The binder in this run covers a mostly helical surface of a Stage 0 sporulation protein A homolog from Clostridiaceae, where nonpolar side chains lie among charged residues and short loops. The binder is an antibody Fv, numbered sequentially along each chain. Every structure and every effect on binding comes from a prediction model, not from measurement.

Target: MMQKGKIIIAVGNIETATKLKTLLTQEGYDIIALCTSGNELIRLVMQYSPDLVLVGYKFKDMSLLDAYENLVDYTSFLALVNEPYRSYIEEDTDIYCMGTKISSVLLTNAIDLIFQSKRRIKKLKQKVEKLEHTLEDRKLIEKAKGQLMSTSGLTENEAFRYMQKISMDSGRRMKDIASLILQELE

Starting antibody: VH: QVQLVESGPEMRKPGESLKISCKTSGYNGVAYWIAWVRQLPGKGLQWMGIINLKNSVTRYHPSVQGHVTMSTDSSLTTAYLQWSSLKASDTGIYYCAREPLILTDDDDYYSWGQGTLVTVSS VL: DIQLTQSPDSLAVSLGERATINCKSSQSLYSELMEKDRLAWYQHKSGQPPKLLFFWGDIRASGVSDRFSGSGSGTDFTLTIDNLQAEDVALYYCQHFFRLILNFGQGTKLEIK

Each round mutates the parent sequence, the best design so far, and is compared with it. Antibody residues are marked heavy-chain or light-chain, and the residues they contact belong to the target.

## Round 1: Aromatic side chains

What happens with heavy-chain Leu101Tyr and Leu103Trp plus light-chain Leu33Trp? Heavy-chain Leu101 has no stable contact, while Leu103 forms a backbone hydrogen bond with Tyr162. Light-chain Leu33 rests against Ile166, Ile177, Leu180 and Ile181, and its backbone bonds to Arg172 and Glu184.

Predicted affinity is far lower, and the parent stays. The model cannot place the variant reliably. Tryptophan may crowd the nonpolar patch, but any of the three mutations could be responsible.

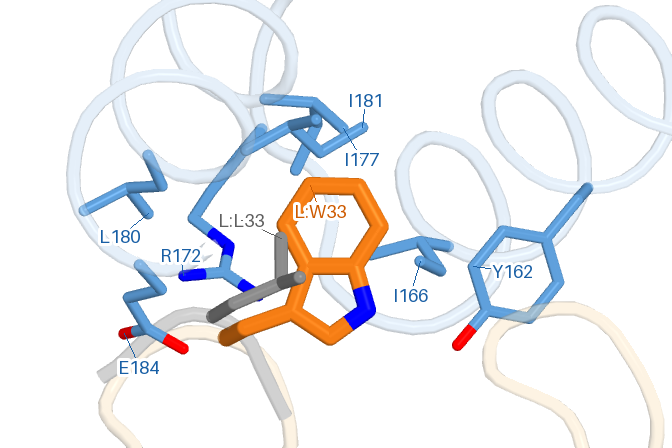
Light-chain Leu33Trp overlaid on the parent's pose near Ile166, Ile177, Leu180 and Ile181, with the old side chain gray, the new one orange and target residues blue. In every panel, a dashed line is a polar contact in that particular model; the text follows the consensus of the predictions, so the two can differ.

## Round 2: CDR-H2 and CDR-L1

How do heavy-chain Lys54Arg and Val57Leu fare with light-chain Glu35Gln? Heavy-chain Lys54 grazes Gly153 and Thr155, and Val57 has no lasting contact. Light-chain Glu35 lies against Arg172 and forms a salt bridge with it.

The variant outperforms in silico and becomes the parent sequence. Heavy-chain Arg54 packs against Gly153, hydrogen-bonds to its backbone and pairs with Glu158, while Leu57 reaches Thr151. Heavy-chain Asn52 gains a bond to the Ser152 backbone, and Leu103 loses its bond to Tyr162. Light-chain Gln35 still touches Arg172, without the salt bridge. The longer heavy-chain side chains may seat CDR-H2 better, though no single mutation can be credited.

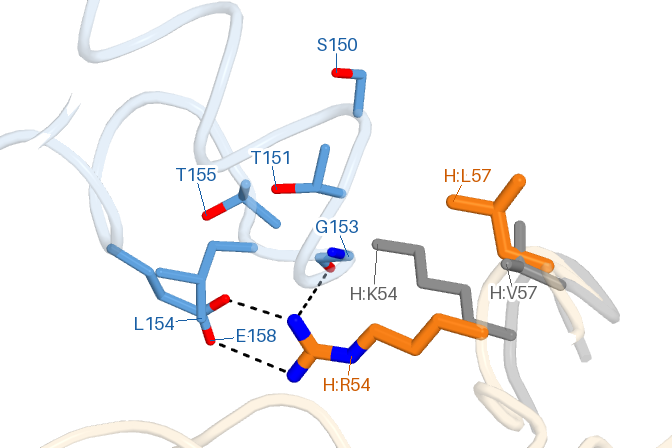
Heavy-chain Lys54Arg and Val57Leu beside Thr151, Gly153 and Glu158.

## Round 3: Two polar positions

What follows from heavy-chain Arg54Leu with light-chain Gln35Tyr? The arginine engages Gly153 and Glu158, and the glutamine leans on Arg172.

The calculation strongly disfavors the pair, and neither is kept. No dependable pose emerges. Leucine cannot supply arginine's polar bonds, a plausible cause, although the tyrosine may also contribute.

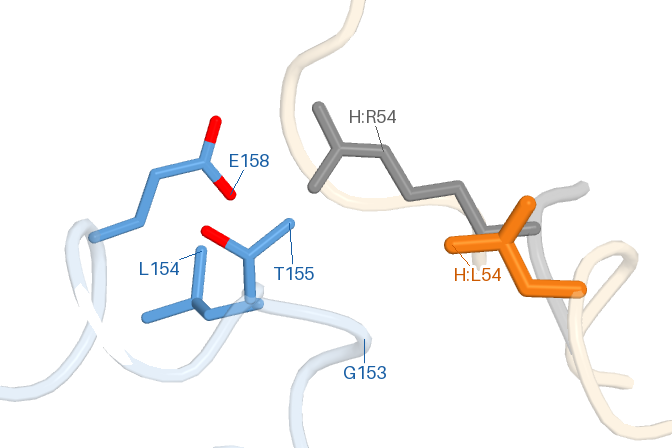
Heavy-chain Arg54Leu near Gly153, Thr155 and Glu158.

## Round 4: Smaller residues

What do light-chain Glu32Asp and Leu33Gly do? Both original residues bond through their backbones to Arg172 and Glu184. Glu32 also touches Leu180, and Leu33 covers the nonpolar patch.

This variant is predicted to bind much more weakly and is dropped. Its placement is uncertain. Glycine removes the nonpolar side chain and may loosen the loop, while aspartate has less reach toward Leu180; their effects cannot be separated.

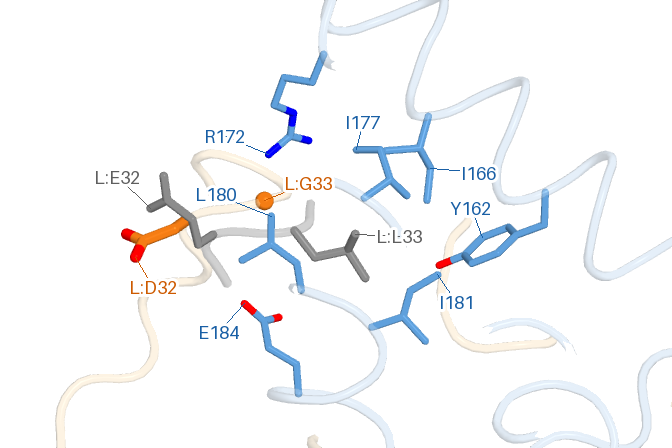
Light-chain Glu32Asp and Leu33Gly superposed on the parent's pose near Arg172, Leu180, Ile181 and Glu184.

## Round 5: Three loops

What comes of heavy-chain Asn55Asp with light-chain Glu32Leu and Leu100Ile? Heavy-chain Asn55 brushes Met149, Ser150 and Gly153. Light-chain Glu32 contacts Arg172, Leu180 and Glu184, whereas Leu100 has no consistent partner.

The result is far inferior by the score, so the parent stands. With no trustworthy pose, the cause is open. Aspartate might sit poorly near backbone carbonyls, or the new leucine might unsettle CDR-L1.

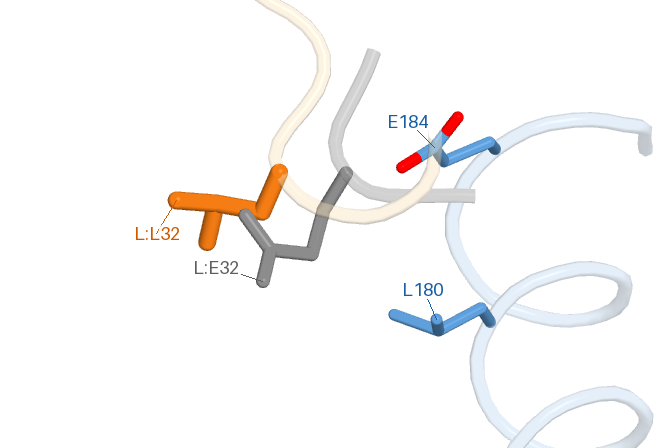
Light-chain Glu32Leu, laid over the parent's pose, beside Leu180 and Glu184.

## Round 6: CDR-H2 and CDR-L3

How does the model treat heavy-chain Arg54Lys with light-chain Leu100Tyr? The arginine contacts Gly153 and Glu158; the leucine makes no regular contact.

Predicted affinity is about the same, and the parent is retained. Heavy-chain Lys54 keeps the Gly153 packing and hydrogen bond but lacks the salt bridge, and Leu103 now touches Tyr162. Light-chain Tyr100 skims Thr151 and Leu185. Either the salt bridge matters little or the small gains offset its loss.

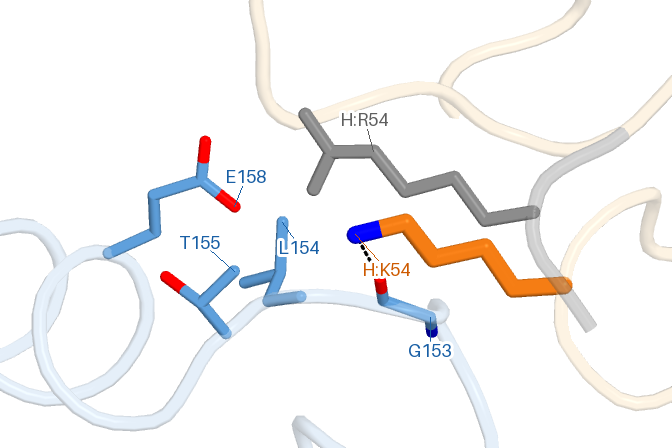
Heavy-chain Arg54Lys beside Gly153 and Glu158.

## Round 7: Light-chain position 33

What is the effect of light-chain Leu33Lys alone? The leucine nestles among Ile166, Ile177, Leu180 and Ile181.

The variant underperforms badly in silico and is set aside. The model finds no convincing arrangement, and here one mutation accounts for it. Burying a charge among nonpolar side chains is probably too costly.

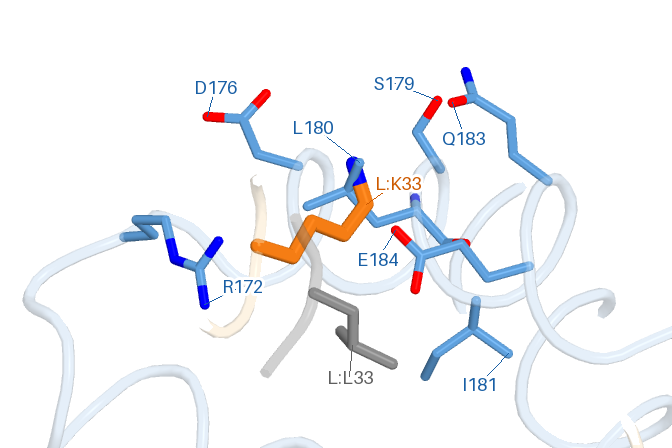
Light-chain Leu33Lys overlaid on the parent's pose near Arg172, Leu180, Ile181 and Glu184.

## Round 8: Light-chain position 31

How does light-chain Ser31Asp change things? The serine hydrogen-bonds to Glu184.

Predicted affinity is much lower, leaving the parent in place. No reliable pose is found. Aspartate likely replaces a hydrogen-bond donor with a negative charge that repels Glu184.

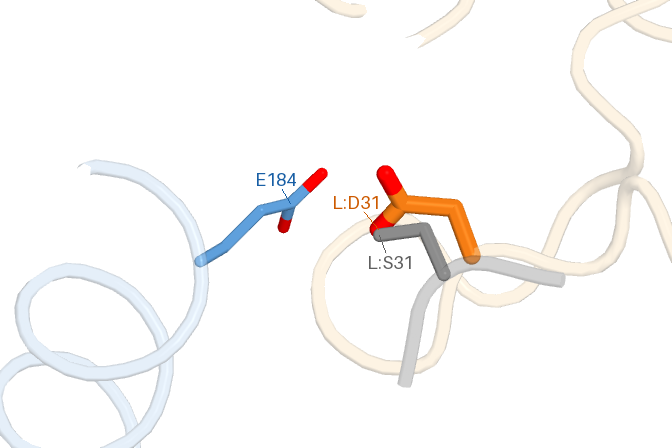
Light-chain Ser31Asp next to Glu184.

## Round 9: Heavy-chain position 102

What does heavy-chain Ile102Trp do? The isoleucine, in CDR-H3, sits against Tyr162.

The mutation is favored by the calculation and enters the parent sequence. Tryptophan keeps that contact, adds a backbone hydrogen bond with Tyr162 and extends to Leu185. Its broad ring probably covers nonpolar surface that isoleucine cannot reach.

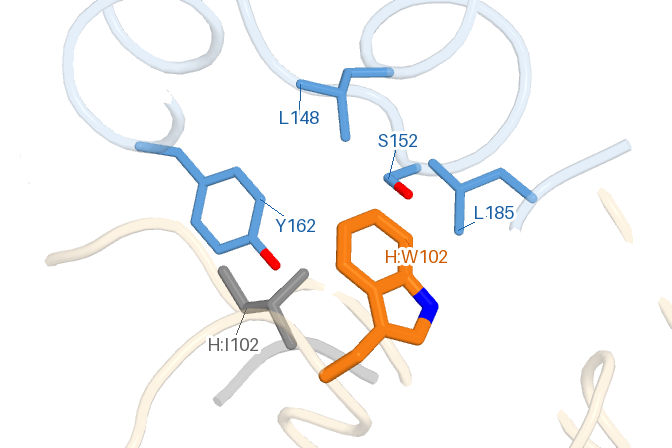
Heavy-chain Ile102Trp among Leu148, Ser152, Tyr162 and Leu185.

## Round 10: Position 33 in each chain

What about heavy-chain Trp33Leu with light-chain Leu33Asp? The tryptophan rests on Ser152, and the leucine occupies the patch around Ile166 and Ile181.

The pair is strongly disfavored by the calculation and is not carried forward. The complex cannot be modelled with confidence. As with lysine, a charge probably suits this patch poorly, though losing the tryptophan may add to the effect.

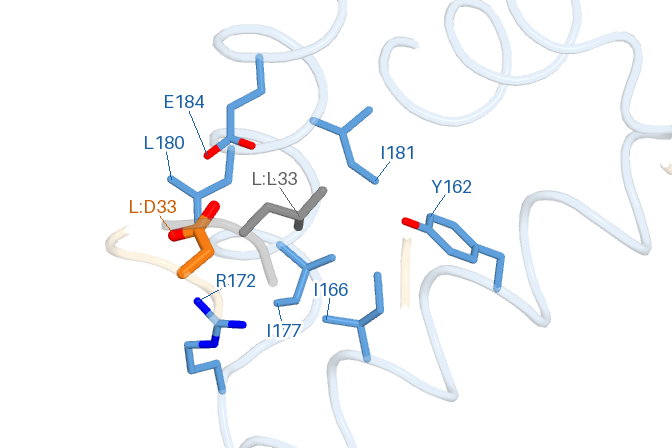
Light-chain Leu33Asp superposed on the parent's pose near Ile166, Ile177, Leu180 and Ile181.

## Round 11: Charged side chains

How do heavy-chain Asp107Glu and light-chain Gln35Glu and Arg99Lys fare together? Heavy-chain Asp107 has no steady partner. Light-chain Gln35 touches Arg172, and Arg99 both packs and forms a salt bridge with Glu186.

The variant is inferior by the score, so the parent remains. Heavy-chain Glu107 still finds no partner. Light-chain Glu35 restores the Arg172 salt bridge, while Lys99 keeps the Glu186 bridge but loses the packing. That loss may matter; in any case, an extra salt bridge does not guarantee a better prediction.

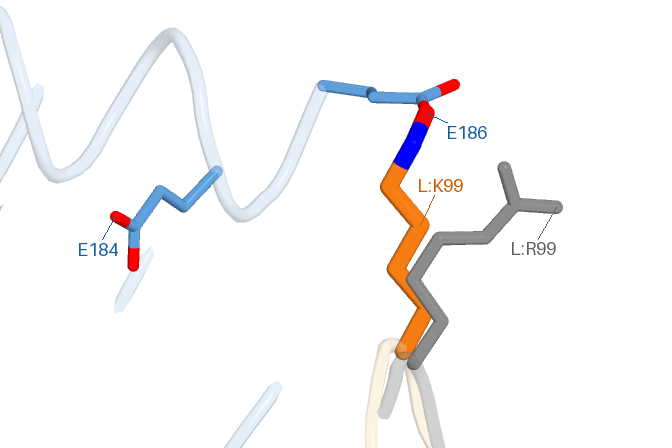
Light-chain Arg99Lys near Glu184 and Glu186.

## Round 12: An acid and a ring

What results from heavy-chain Asn52Asp with light-chain Leu33Phe? The asparagine bonds to the Ser152 backbone, and the leucine fills the nonpolar patch.

The variant is predicted to bind far more weakly and is discarded. Its pose is unresolved. Phenylalanine may be the wrong shape despite being nonpolar, or aspartate may break the Ser152 bond.

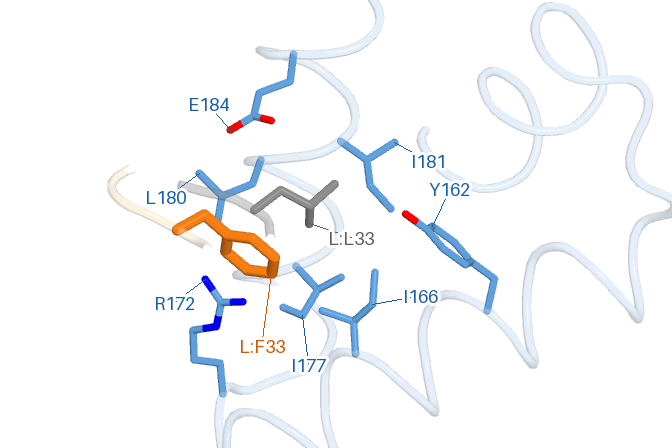
Light-chain Leu33Phe laid over the parent's pose near Ile166, Ile177, Leu180 and Ile181.

## Round 13: Aliphatic side chains

What happens with heavy-chain Asp105Leu and light-chain Met34Ile? The aspartate has no persistent contact, and the methionine only grazes Tyr162 and Ile166.

Predicted affinity is higher, and both mutations join the parent sequence. Heavy-chain Leu105 still has no stable partner, and light-chain Ile34 grazes the same residues. The contacts do not explain the gain.

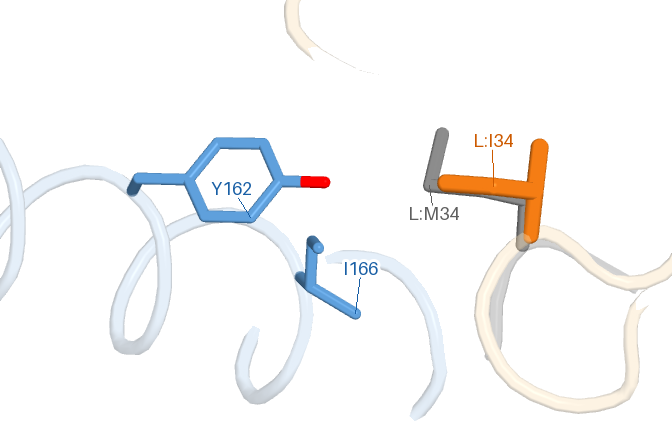
Light-chain Met34Ile beside Tyr162 and Ile166.

## Round 14: Light-chain position 35

How does light-chain Gln35Ile compare? The glutamine lies along Arg172.

The two designs are about level by the score, and glutamine stays. Isoleucine also packs against Arg172, while light-chain Arg99 loses its Glu186 salt bridge. Position 35 seems not to need a polar group.

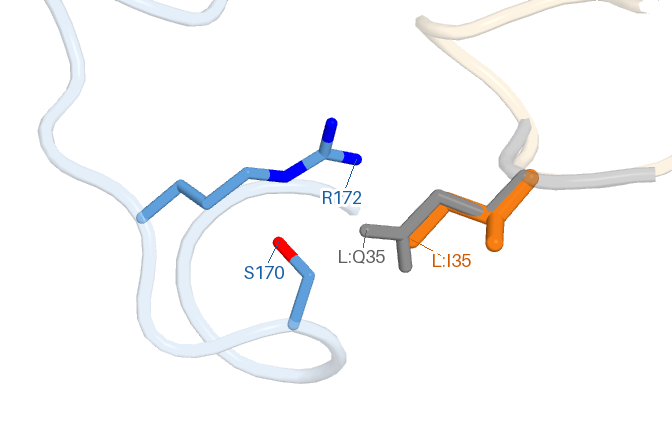
Light-chain Gln35Ile near Ser170 and Arg172.

## Round 15: Heavy-chain position 55

What does heavy-chain Asn55Gln do? In the current parent, the asparagine hydrogen-bonds to the Ser150 backbone.

The variant underperforms in silico, and asparagine is kept. Glutamine bonds to the Met149 backbone instead and touches Gly153. Its extra methylene probably moves the amide into a less suitable position.

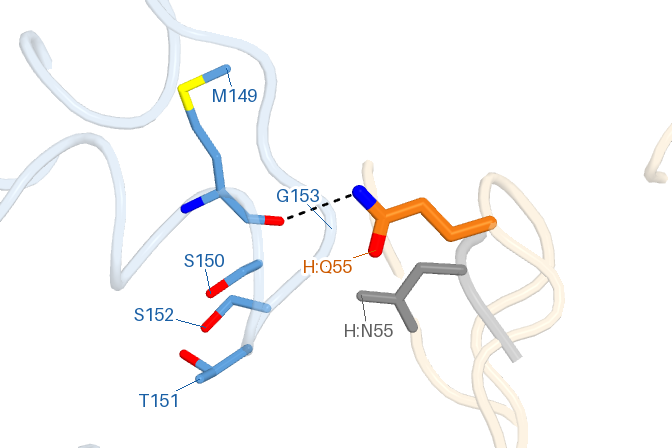
Heavy-chain Asn55Gln beside Met149, Ser150 and Gly153.

## What the predictions favor

The best design comes from round 13. It carries heavy-chain Lys54Arg, Val57Leu, Ile102Trp and Asp105Leu, with light-chain Met34Ile and Glu35Gln. It is far superior to the start by the score, with moderate confidence in the modelled interface.

Final antibody: VH: QVQLVESGPEMRKPGESLKISCKTSGYNGVAYWIAWVRQLPGKGLQWMGIINLRNSLTRYHPSVQGHVTMSTDSSLTTAYLQWSSLKASDTGIYYCAREPLWLTLDDDYYSWGQGTLVTVSS VL: DIQLTQSPDSLAVSLGERATINCKSSQSLYSELIQKDRLAWYQHKSGQPPKLLFFWGDIRASGVSDRFSGSGSGTDFTLTIDNLQAEDVALYYCQHFFRLILNFGQGTKLEIK

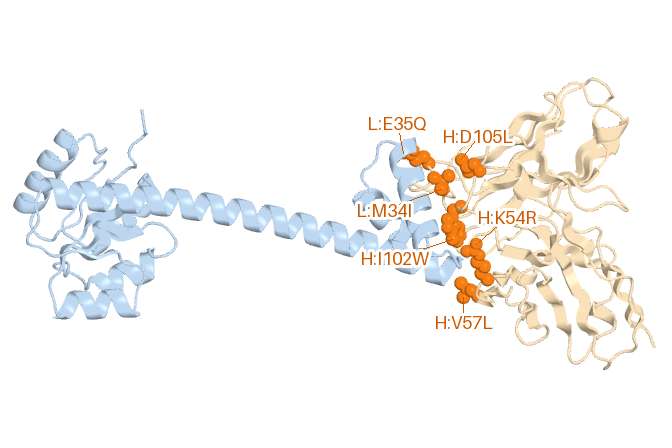
The whole final complex, with the target pale blue, the binder pale orange and side chains that differ from the start as orange spheres.

On the light chain, the predictions favor leucine at 33 against Ile166, Leu180 and Ile181, with the backbone of positions 32 and 33 bonded to Arg172 and Glu184. Light-chain Ser31 and Arg38 supply a donor and a positive charge for Glu184, and Arg99 meets Glu186. Position 35 accepts glutamine or isoleucine.

On the heavy chain, they favor tryptophan at 102 across Tyr162 and Leu185. The best design also has short amides at 52 and 55 for the Ser152 and Ser150 backbone, a long basic residue at 54 by Gly153 and Glu158, and leucine at 57 on Thr151.

The clearest things to avoid are lysine at light-chain 33, an acid at light-chain 31 and a longer amide at heavy-chain 55. Glycine, aspartate and aromatic rings at light-chain 33 are also suspect, though each appears only alongside other mutations.